The target was the SnoaL-like protein from Jatrophihabitans sp. GAS493.

Target sequence: MLTLIMDLGQEPFAEIVARLKVLEDERDLRRLLAQYAFYADTGRSRDWVALFTADGAIDLGDTVHSMSGAAAPDGYPSRARFVGHEALLLDFITALPHRRVERRSAHHTTSGPITFDIDGDDAIAVGYSVLIARDPDGFHVEMAAFNRWTFRCESGRWLIAERKMRPIGSAEAIGILEGSSGE

Starting minibinder: REFDEDELDDIRRFWRNLIYLRNKEGDDLDDDEFLDKARRRQKRFMENNFGYYSEDVFEEFKEFLRREI

The predicted pose of the binder on its target:
């Protein structure tokens, strides 16, 4: 009798704590993606780059020609990939294509469909992104894409390890949704 | 080449970002190594964003660096 009574509180409490952890992690990941958008749109490029792991990456595939216009470095494949805080800060977020829409853009990273798969200190999100920009003639969609995000929790803080972004309608976009690697 | 104020603001922002990266993340480079790296990065930035590079721009960066430090 006493042993059975003492056992009743242990499993429900541990389960509640585990469920709260998952909810808190998803909230923190959603906040992280919102911060990505806010910092990019407002020109807070140093705060933006701090959202990434030290080896954090953005992989644009062939979209470089439509967004940045930057040529790949010598000896690099034609696919655009930016790795580490130096490349992310100097070659990506403050490069001319992004600079032209800075403070005239709205990134939608979490406002539409997005799913999270959280496993300990690692997480994956798959979802949509839309970049809306304003020019003198009005508003337009600069990019609409599927994204596969990977995240790592480091010292209690979630960080972006990689963003794979592919324009809607491309063959590569389907691969992101299916979990294809390394394209 | 003459740069307008928006272009000059972009260049100065790039300079501040170079200094920021040196100060924040594992800068193992001595001053000469940093300046060599900064020169290469500025050339790449200027060519990619303006289609133009001159050593005069890097000399102005060195003066900017003295004032900011």
């Amino acid at each position: 009798m006493l042993t059975l009574i003492m056992d009743l509180g242990q499993e429900p409490f541990a389960e509640i704590v585990a469920r709260l952890k998952v909810l808190e992690d998803e909230r923190d990941l959603r906040r992280l993606l919102a911060q990505y958008a806010f910092y990019a749109d407002t020109g807070r490029s140093r705060d933006w780059v701090a959202l990434f792991t030290a080896d954090g990456a953005i992989d644009l595939g062939d979209t470089v020609h439509s967004m940045s216009g930057a040529a790949a470095p010598d000896g690099y494949p034609s696919r655009a990939r930016f790795v580490g805080h130096e490349a992310l800060l100097l070659d990506f977020i403050t490069a001319l294509p992004h600079r032209r829409v800075e403070r005239r853009s709205a990134h939608h990273t979490t406002s539409g469909p997005i799913t999270f798969d959280i496993d300990g200190d690692d997480a994956i999100a798959v979802g949509y992104s839309v970049l809306i920009a304003r020019d003198p003639d009005g508003f337009h969609v600069e990019m609409a894409a599927f994204n596969r995000w990977t995240f790592r929790c480091e010292s209690g803080r979630w960080l972006i390890a990689e963003r794979k972004m592919r324009p809607i309608g491309s063959a590569e976009a389907i691969g992101i949704l299916e979990g294809s690697s390394g394209e | 080449r003459e740069f307008d104020e928006d272009e000059l603001d972009d260049i100065r922002r790039f300079w501040r970002n170079l200094i920021y990266l040196r100060n924040k993340e594992g800068d193992d480079l001595d001053d000469d190594e940093f300046l060599d790296k900064a020169r290469r990065r500025q050339k790449r930035f200027m060519e990619n964003n303006f289609g133009y590079y001159s050593e005069d721009v890097f000399e102005e960066f060195k003066e900017f660096l003295r004032r900011e430090i």

Every structure and every change in binding here was computed, not measured.

## Trial 1: K37Y, R44Y

The binder mutations K37Y and R44Y left predicted binding about as tight as in the starting design, which remained the reference, our best so far. On helix 2, Lys37 and Arg44 had formed salt bridges with the target's Glu86 and Asp91. Tyr37 hydrogen-bonded to Glu86 and rested against it, while Tyr44 only grazed the target. Perhaps the new contacts offset the lost charge pairs.

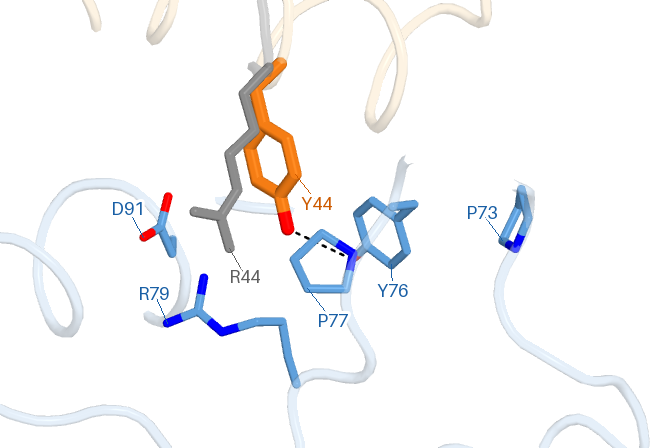
R44Y near target Pro77, Arg79 and Asp91, with the old side chain gray, the new one orange and target residues blue. Here and below, any dashes link polar atoms that lie close in one sampled model; the text counts only contacts that most of the models share.

## Trial 2: D10W, N17V, Y20S

D10W, N17V and Y20S made the binder's modelled hold far looser. Along helix 1, Asp10 had paired with target Arg99, Asn17 had hydrogen-bonded to target Arg46, and Tyr20 had lain against target Arg46 and Leu89. The variant could not be placed reliably, and we cannot single out one mutation.

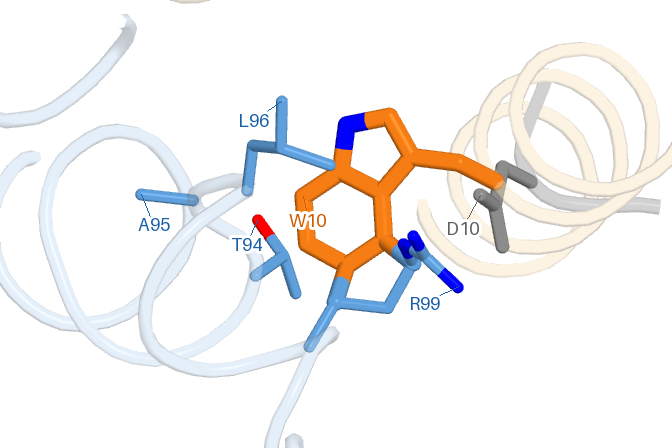
D10W beside target Thr94, Leu96 and Arg99.

## Trial 3: R16E, G26L, N48R

R16E, G26L and N48R improved predicted affinity, and all three entered the reference. On helix 1, Arg16 had hardly reached the target's Arg46, whereas Glu16 formed a salt bridge with it. The binder's loop residue Leu26 and helix 2 residue Arg48 made only glancing contacts, but its Tyr20 now met target Val49, and its Leu21 and Glu25 met target His85. Offering Arg46 an opposite charge plausibly helped, though that mutation was not tested alone.

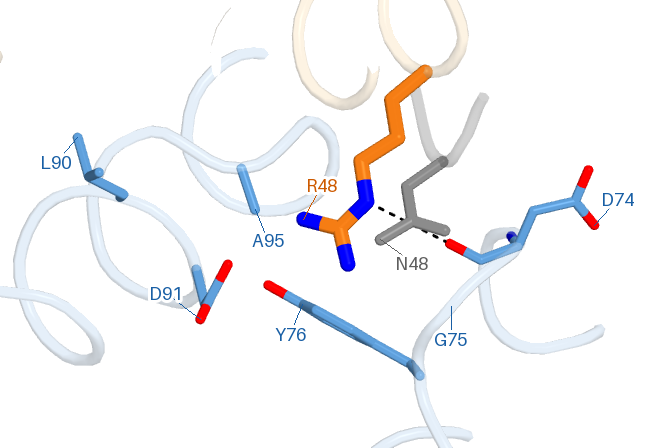
N48R with target Asp74, Tyr76, Asp91 and Ala95.

## Trial 4: L21P, K37R

L21P and K37R were expected to weaken the complex greatly. Leu21, on helix 1, had nestled among the target's His85, Glu86, Leu89 and Leu90, and binder Lys37 had paired with Glu86. No dependable binding mode emerged. Proline lacks the backbone hydrogen that a helix needs, so it may have disturbed both the helix and its packing.

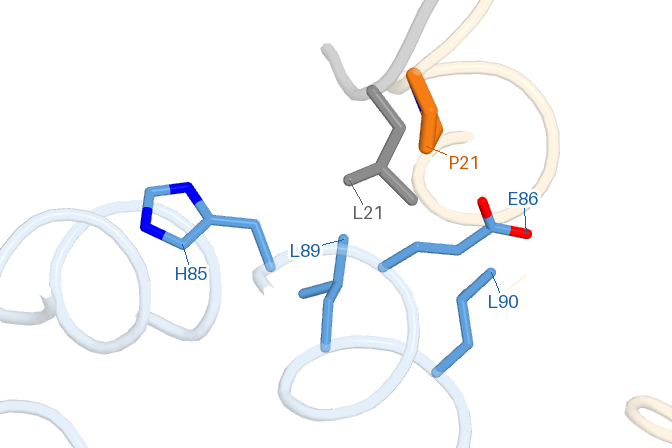
L21P among target His85, Glu86, Leu89 and Leu90.

## Trial 5: F14Y, Y20Q, E25L

After F14Y, Y20Q and E25L, computed affinity fell sharply. All three sat on helix 1, where Phe14 had touched target Leu90, Tyr20 had covered target Arg46, Val49 and Leu89, and Glu25 had leaned on target His85. Glutamine may have been a poor substitute for a broad aromatic ring, but the variant's placement was too uncertain to tell.

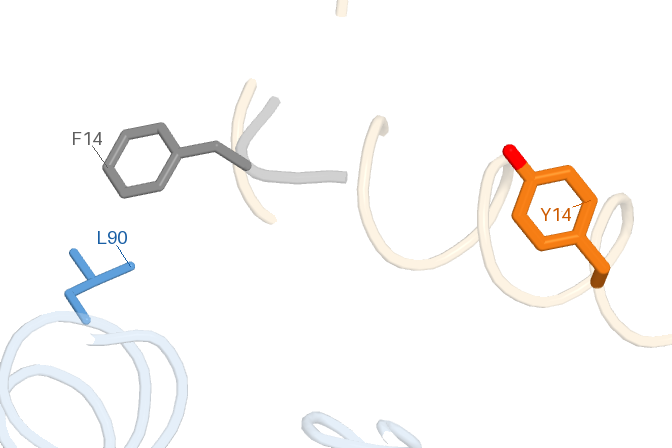
F14Y near target Leu90, with the variant overlaid on the earlier design's pose.

## Trial 6: K37R, K43R

With K37R and K43R, the binder was predicted to bind more tightly, and this became the reference. Both sat on helix 2: Arg37 kept the salt bridge to target Glu86, while position 43 made no lasting contact before or after. Elsewhere, binder Glu25 gained hydrogen bonds to the backbone of target His85 and Glu86, despite approaching the latter's negative charge. The contacts at the mutated sites did not explain the gain. Notice that K37R also appeared in trial 4, making proline the likelier culprit there.

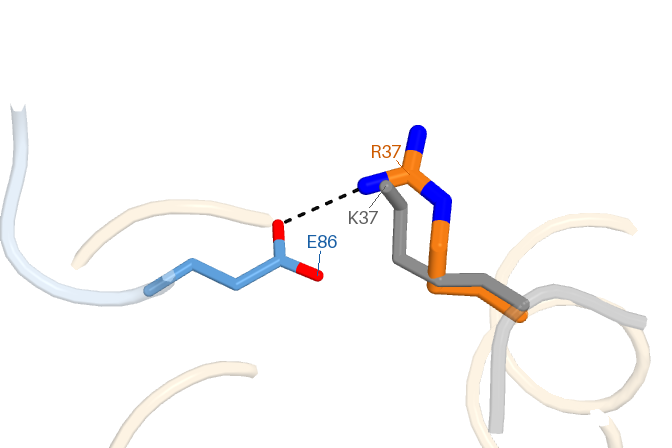
K37R beside target Glu86.

## Trial 7: R13M, E16R, Y20A

R13M, E16R and Y20A left the predicted grip much looser. On helix 1, Met13 traded arginine's bonds to target Gly43 and Glu102 for packing against target Thr94 and Arg99. Arg16 gave up the salt bridge to target Arg46, and little Ala20 lost nearly all of tyrosine's contacts, including a hydrogen bond to target His85. The binder also shifted, possibly because two of its anchors around Arg46 had gone together.

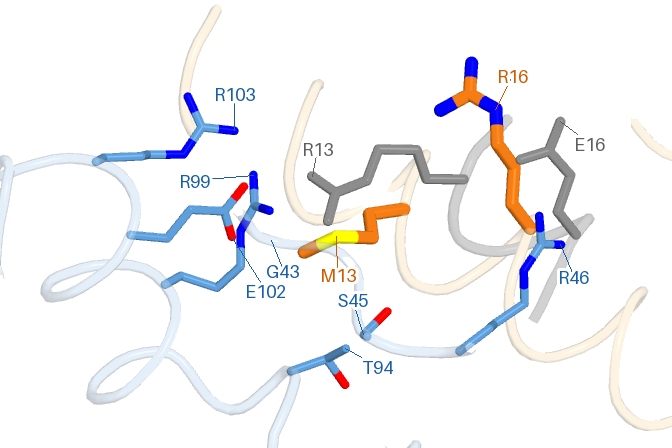
R13M and E16R with target Gly43, Arg46, Thr94, Arg99 and Glu102.

## Trial 8: Y20H, E25Y

Y20H and E25Y weakened modelled affinity substantially. On helix 1, His20 still lay against target Arg46 but no longer reached Val49, Leu89 or His85. Binder Tyr25 hydrogen-bonded to that histidine, replacing glutamate's two bonds to the target backbone. A smaller ring at position 20 may have covered too little hydrophobic surface, though either mutation could have contributed.

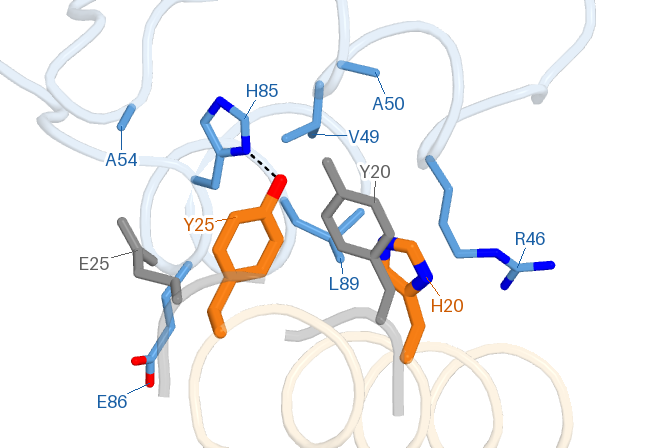
Y20H and E25Y with target Arg46, Val49, His85, Glu86 and Leu89.

## Trial 9: D10K, E16D, L21F

D10K, E16D and L21F were expected to give a far weaker complex. There was no trustworthy structure, so we can only reason from helix 1's old contacts. Lys10 reversed a charge that had paired with target Arg99, Asp16 shortened the reach toward target Arg46, and Phe21 may have crowded the patch around target Leu89 and Leu90.

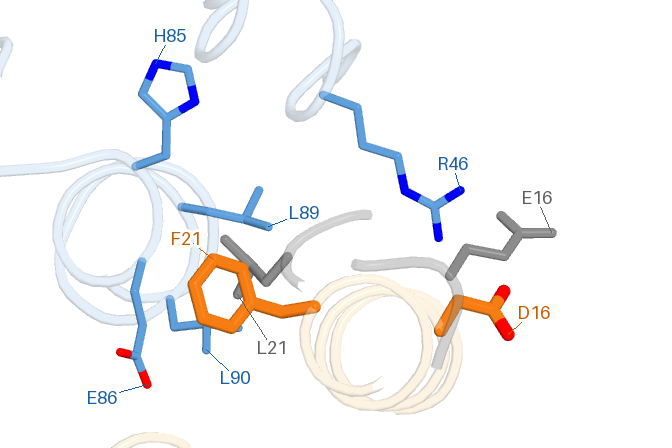
L21F and E16D with target Arg46, His85, Leu89 and Leu90.

## Trial 10: R41E, N49Q

Predicted affinity after R41E and N49Q was greatly reduced. On helix 2, Arg41 had bridged the target's Glu86 and Asp91. Glu41 still touched target Leu90 but put a negative charge beside both acids, making repulsion a likely explanation. Meanwhile, binder position 49 switched its hydrogen bond from target Arg99 to the backbone of target Thr94, and binder Glu25 lost its bonds to the target backbone.

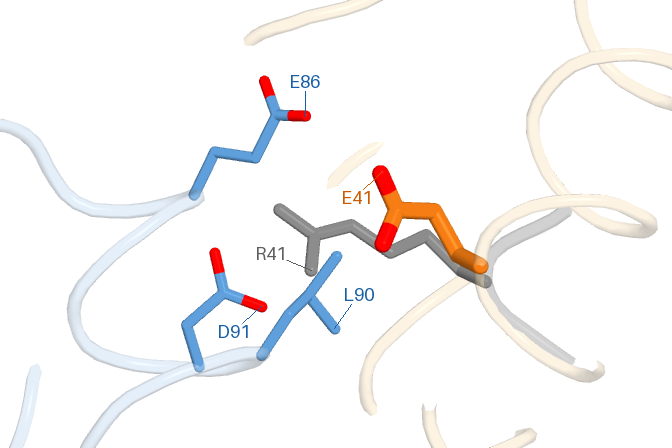
R41E with target Glu86, Leu90 and Asp91.

## Trial 11: R13D, D28G

R13D and D28G gave tighter predicted binding and were carried into the reference. On helix 1, Arg13 had bonded to the target's Gly43 backbone and Glu102, but also sat near its positive Arg103. Asp13 instead engaged target Arg46 through a salt bridge and a backbone hydrogen bond. That exchange may have outweighed the loss of binder Asn49's bond to target Arg99. Loop position 28 made no persistent contact in either form, though an indirect effect remained possible.

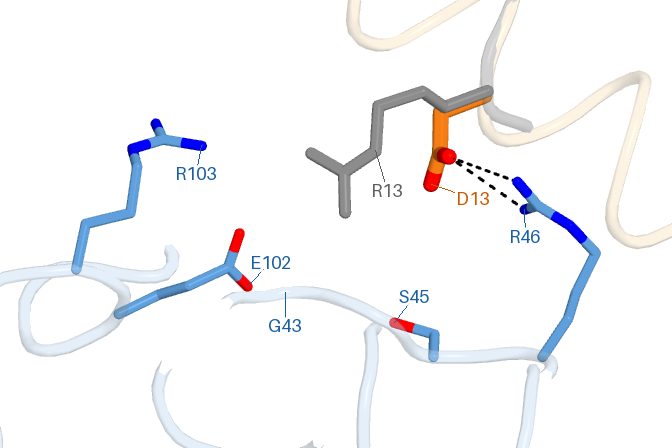
R13D with target Gly43, Arg46, Glu102 and Arg103.

## Trial 12: E25Q, N49Y

E25Q and N49Y loosened the computed hold dramatically. Glu25, on helix 1, had bonded to the backbone of target His85 and Glu86, while Asn49, on helix 2, had no stable partner by then. Neutral glutamine might accept those bonds less well, or tyrosine might not fit. With no reliable placement for the variant, the cause stayed open.

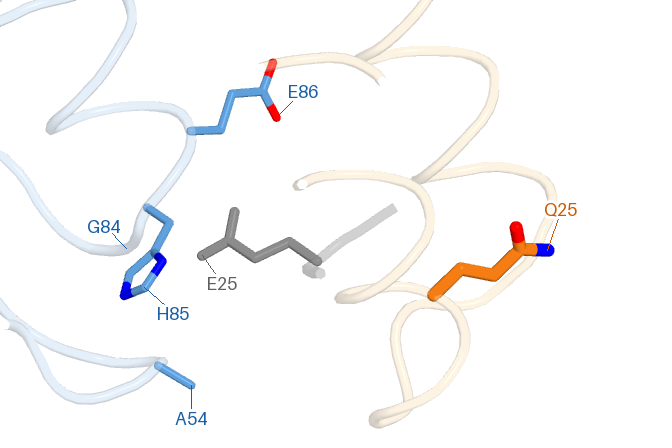
E25Q near target Gly84, His85 and Glu86, with the variant overlaid on the earlier design's pose.

## Trial 13: D10L, F14H

D10L and F14H improved modelled affinity, giving a new reference. On helix 1, Leu10 lay against target Arg99 where aspartate had made a salt bridge, and His14 only brushed target Leu90, where phenylalanine had packed. Binder Arg48 gained contact with target Leu96. Leucine can suit the hydrocarbon stem of an arginine, but these contacts did not clearly explain the improvement.

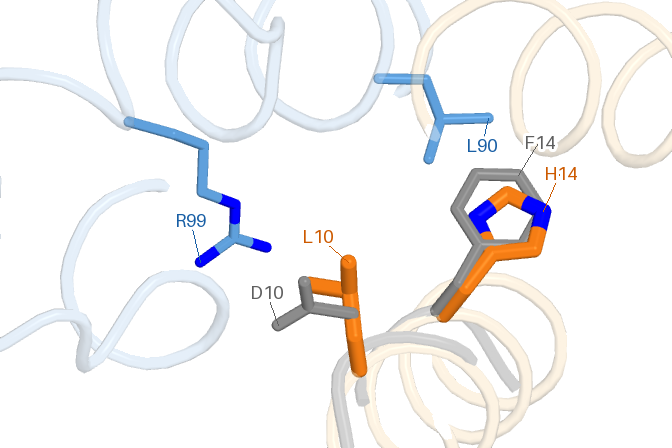
D10L and F14H with target Leu90 and Arg99.

## Trial 14: E25Q, R41A

E25Q and R41A were expected to weaken the complex. On helix 1, Gln25 stayed against target His85 but lost both backbone hydrogen bonds. On helix 2, Ala41 lost the salt bridges to target Glu86 and Asp91 and scarcely reached Leu90. Either loss could have mattered. The setback was milder than in trial 10, consistent with a missing charge costing less than a reversed one, although the accompanying mutations differed.

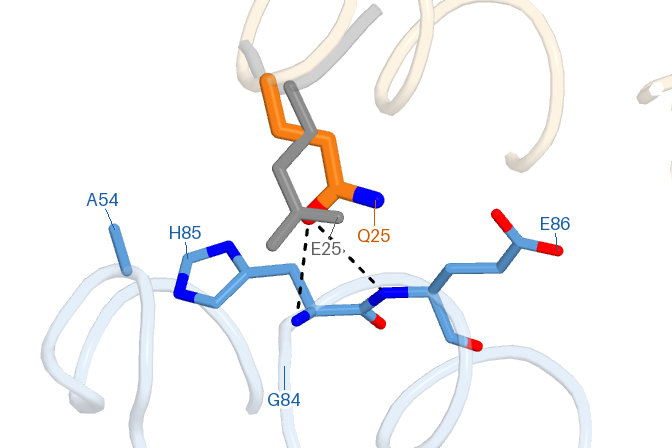
E25Q beside target Gly84, His85 and Glu86.

## Trial 15: E16M, Y20Q

After E16M and Y20Q, predicted affinity dropped steeply, and the reference stood. On helix 1, Glu16 had paired with target Arg46, and Tyr20 had contacted target Arg46, Val49, His85 and Leu89. The variant's position was unresolved, but removing both the charge and the ring plausibly undid this patch.

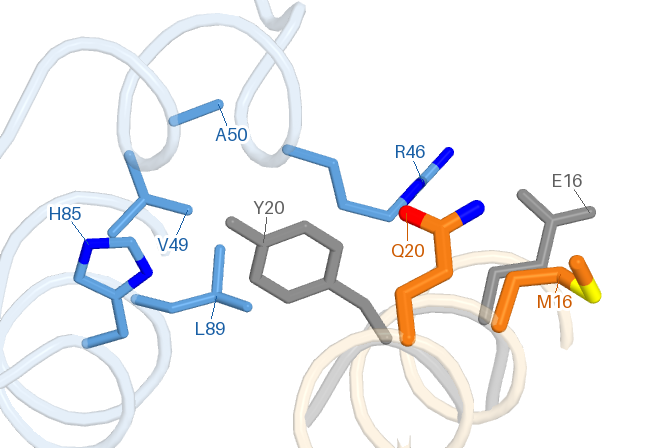
Y20Q and E16M near target Arg46, Val49, His85 and Leu89, with the variant overlaid on the earlier design's pose.

## What the predictions favored

The best design came from trial 13, with a confidently modelled interface and far better predicted binding than the start. It carried D10L, R13D, F14H, R16E, G26L, D28G, K37R, K43R and N48R.

Final sequence: REFDEDELDLIRDHWENLIYLRNKELDGLDDDEFLDRARRRQRRFMERNFGYYSEDVFEEFKEFLRREI

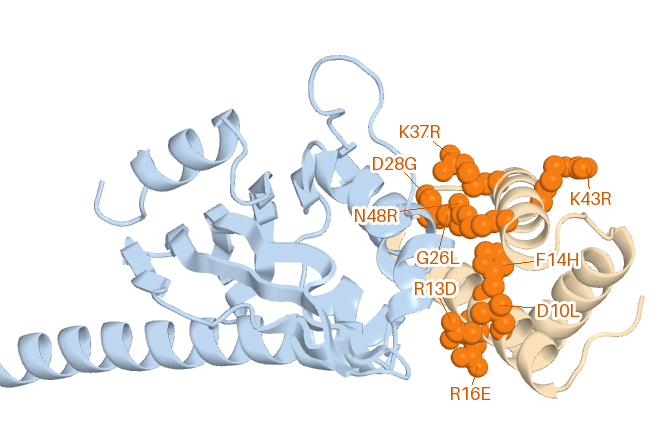
The final complex, with the target pale blue, the binder pale orange and side chains that differ from the start as orange spheres.

So what did this target want? Mutations always came in groups, so each preference is an inference. On helix 1, the predictions favored acidic Asp13 and Glu16, with polar Asn17, around the target's Arg46, while the binder's Asp13 and Leu10 also met target Arg99. They favored a large aromatic Tyr20 and an aliphatic Leu21 over target Val49, His85, Leu89 and Leu90, and Glu25 to accept hydrogen bonds from the target backbone.

On helix 2, they favored positive side chains: Arg37, Arg41 and Arg44 facing the target's Glu86 and Asp91, with binder Arg48 reaching target Leu90 and Leu96.

The binder changes to avoid, by these predictions, were shrinking Tyr20, putting proline or a bulky ring at position 21, replacing Glu16 or Glu25, and removing or reversing the charge of Arg41.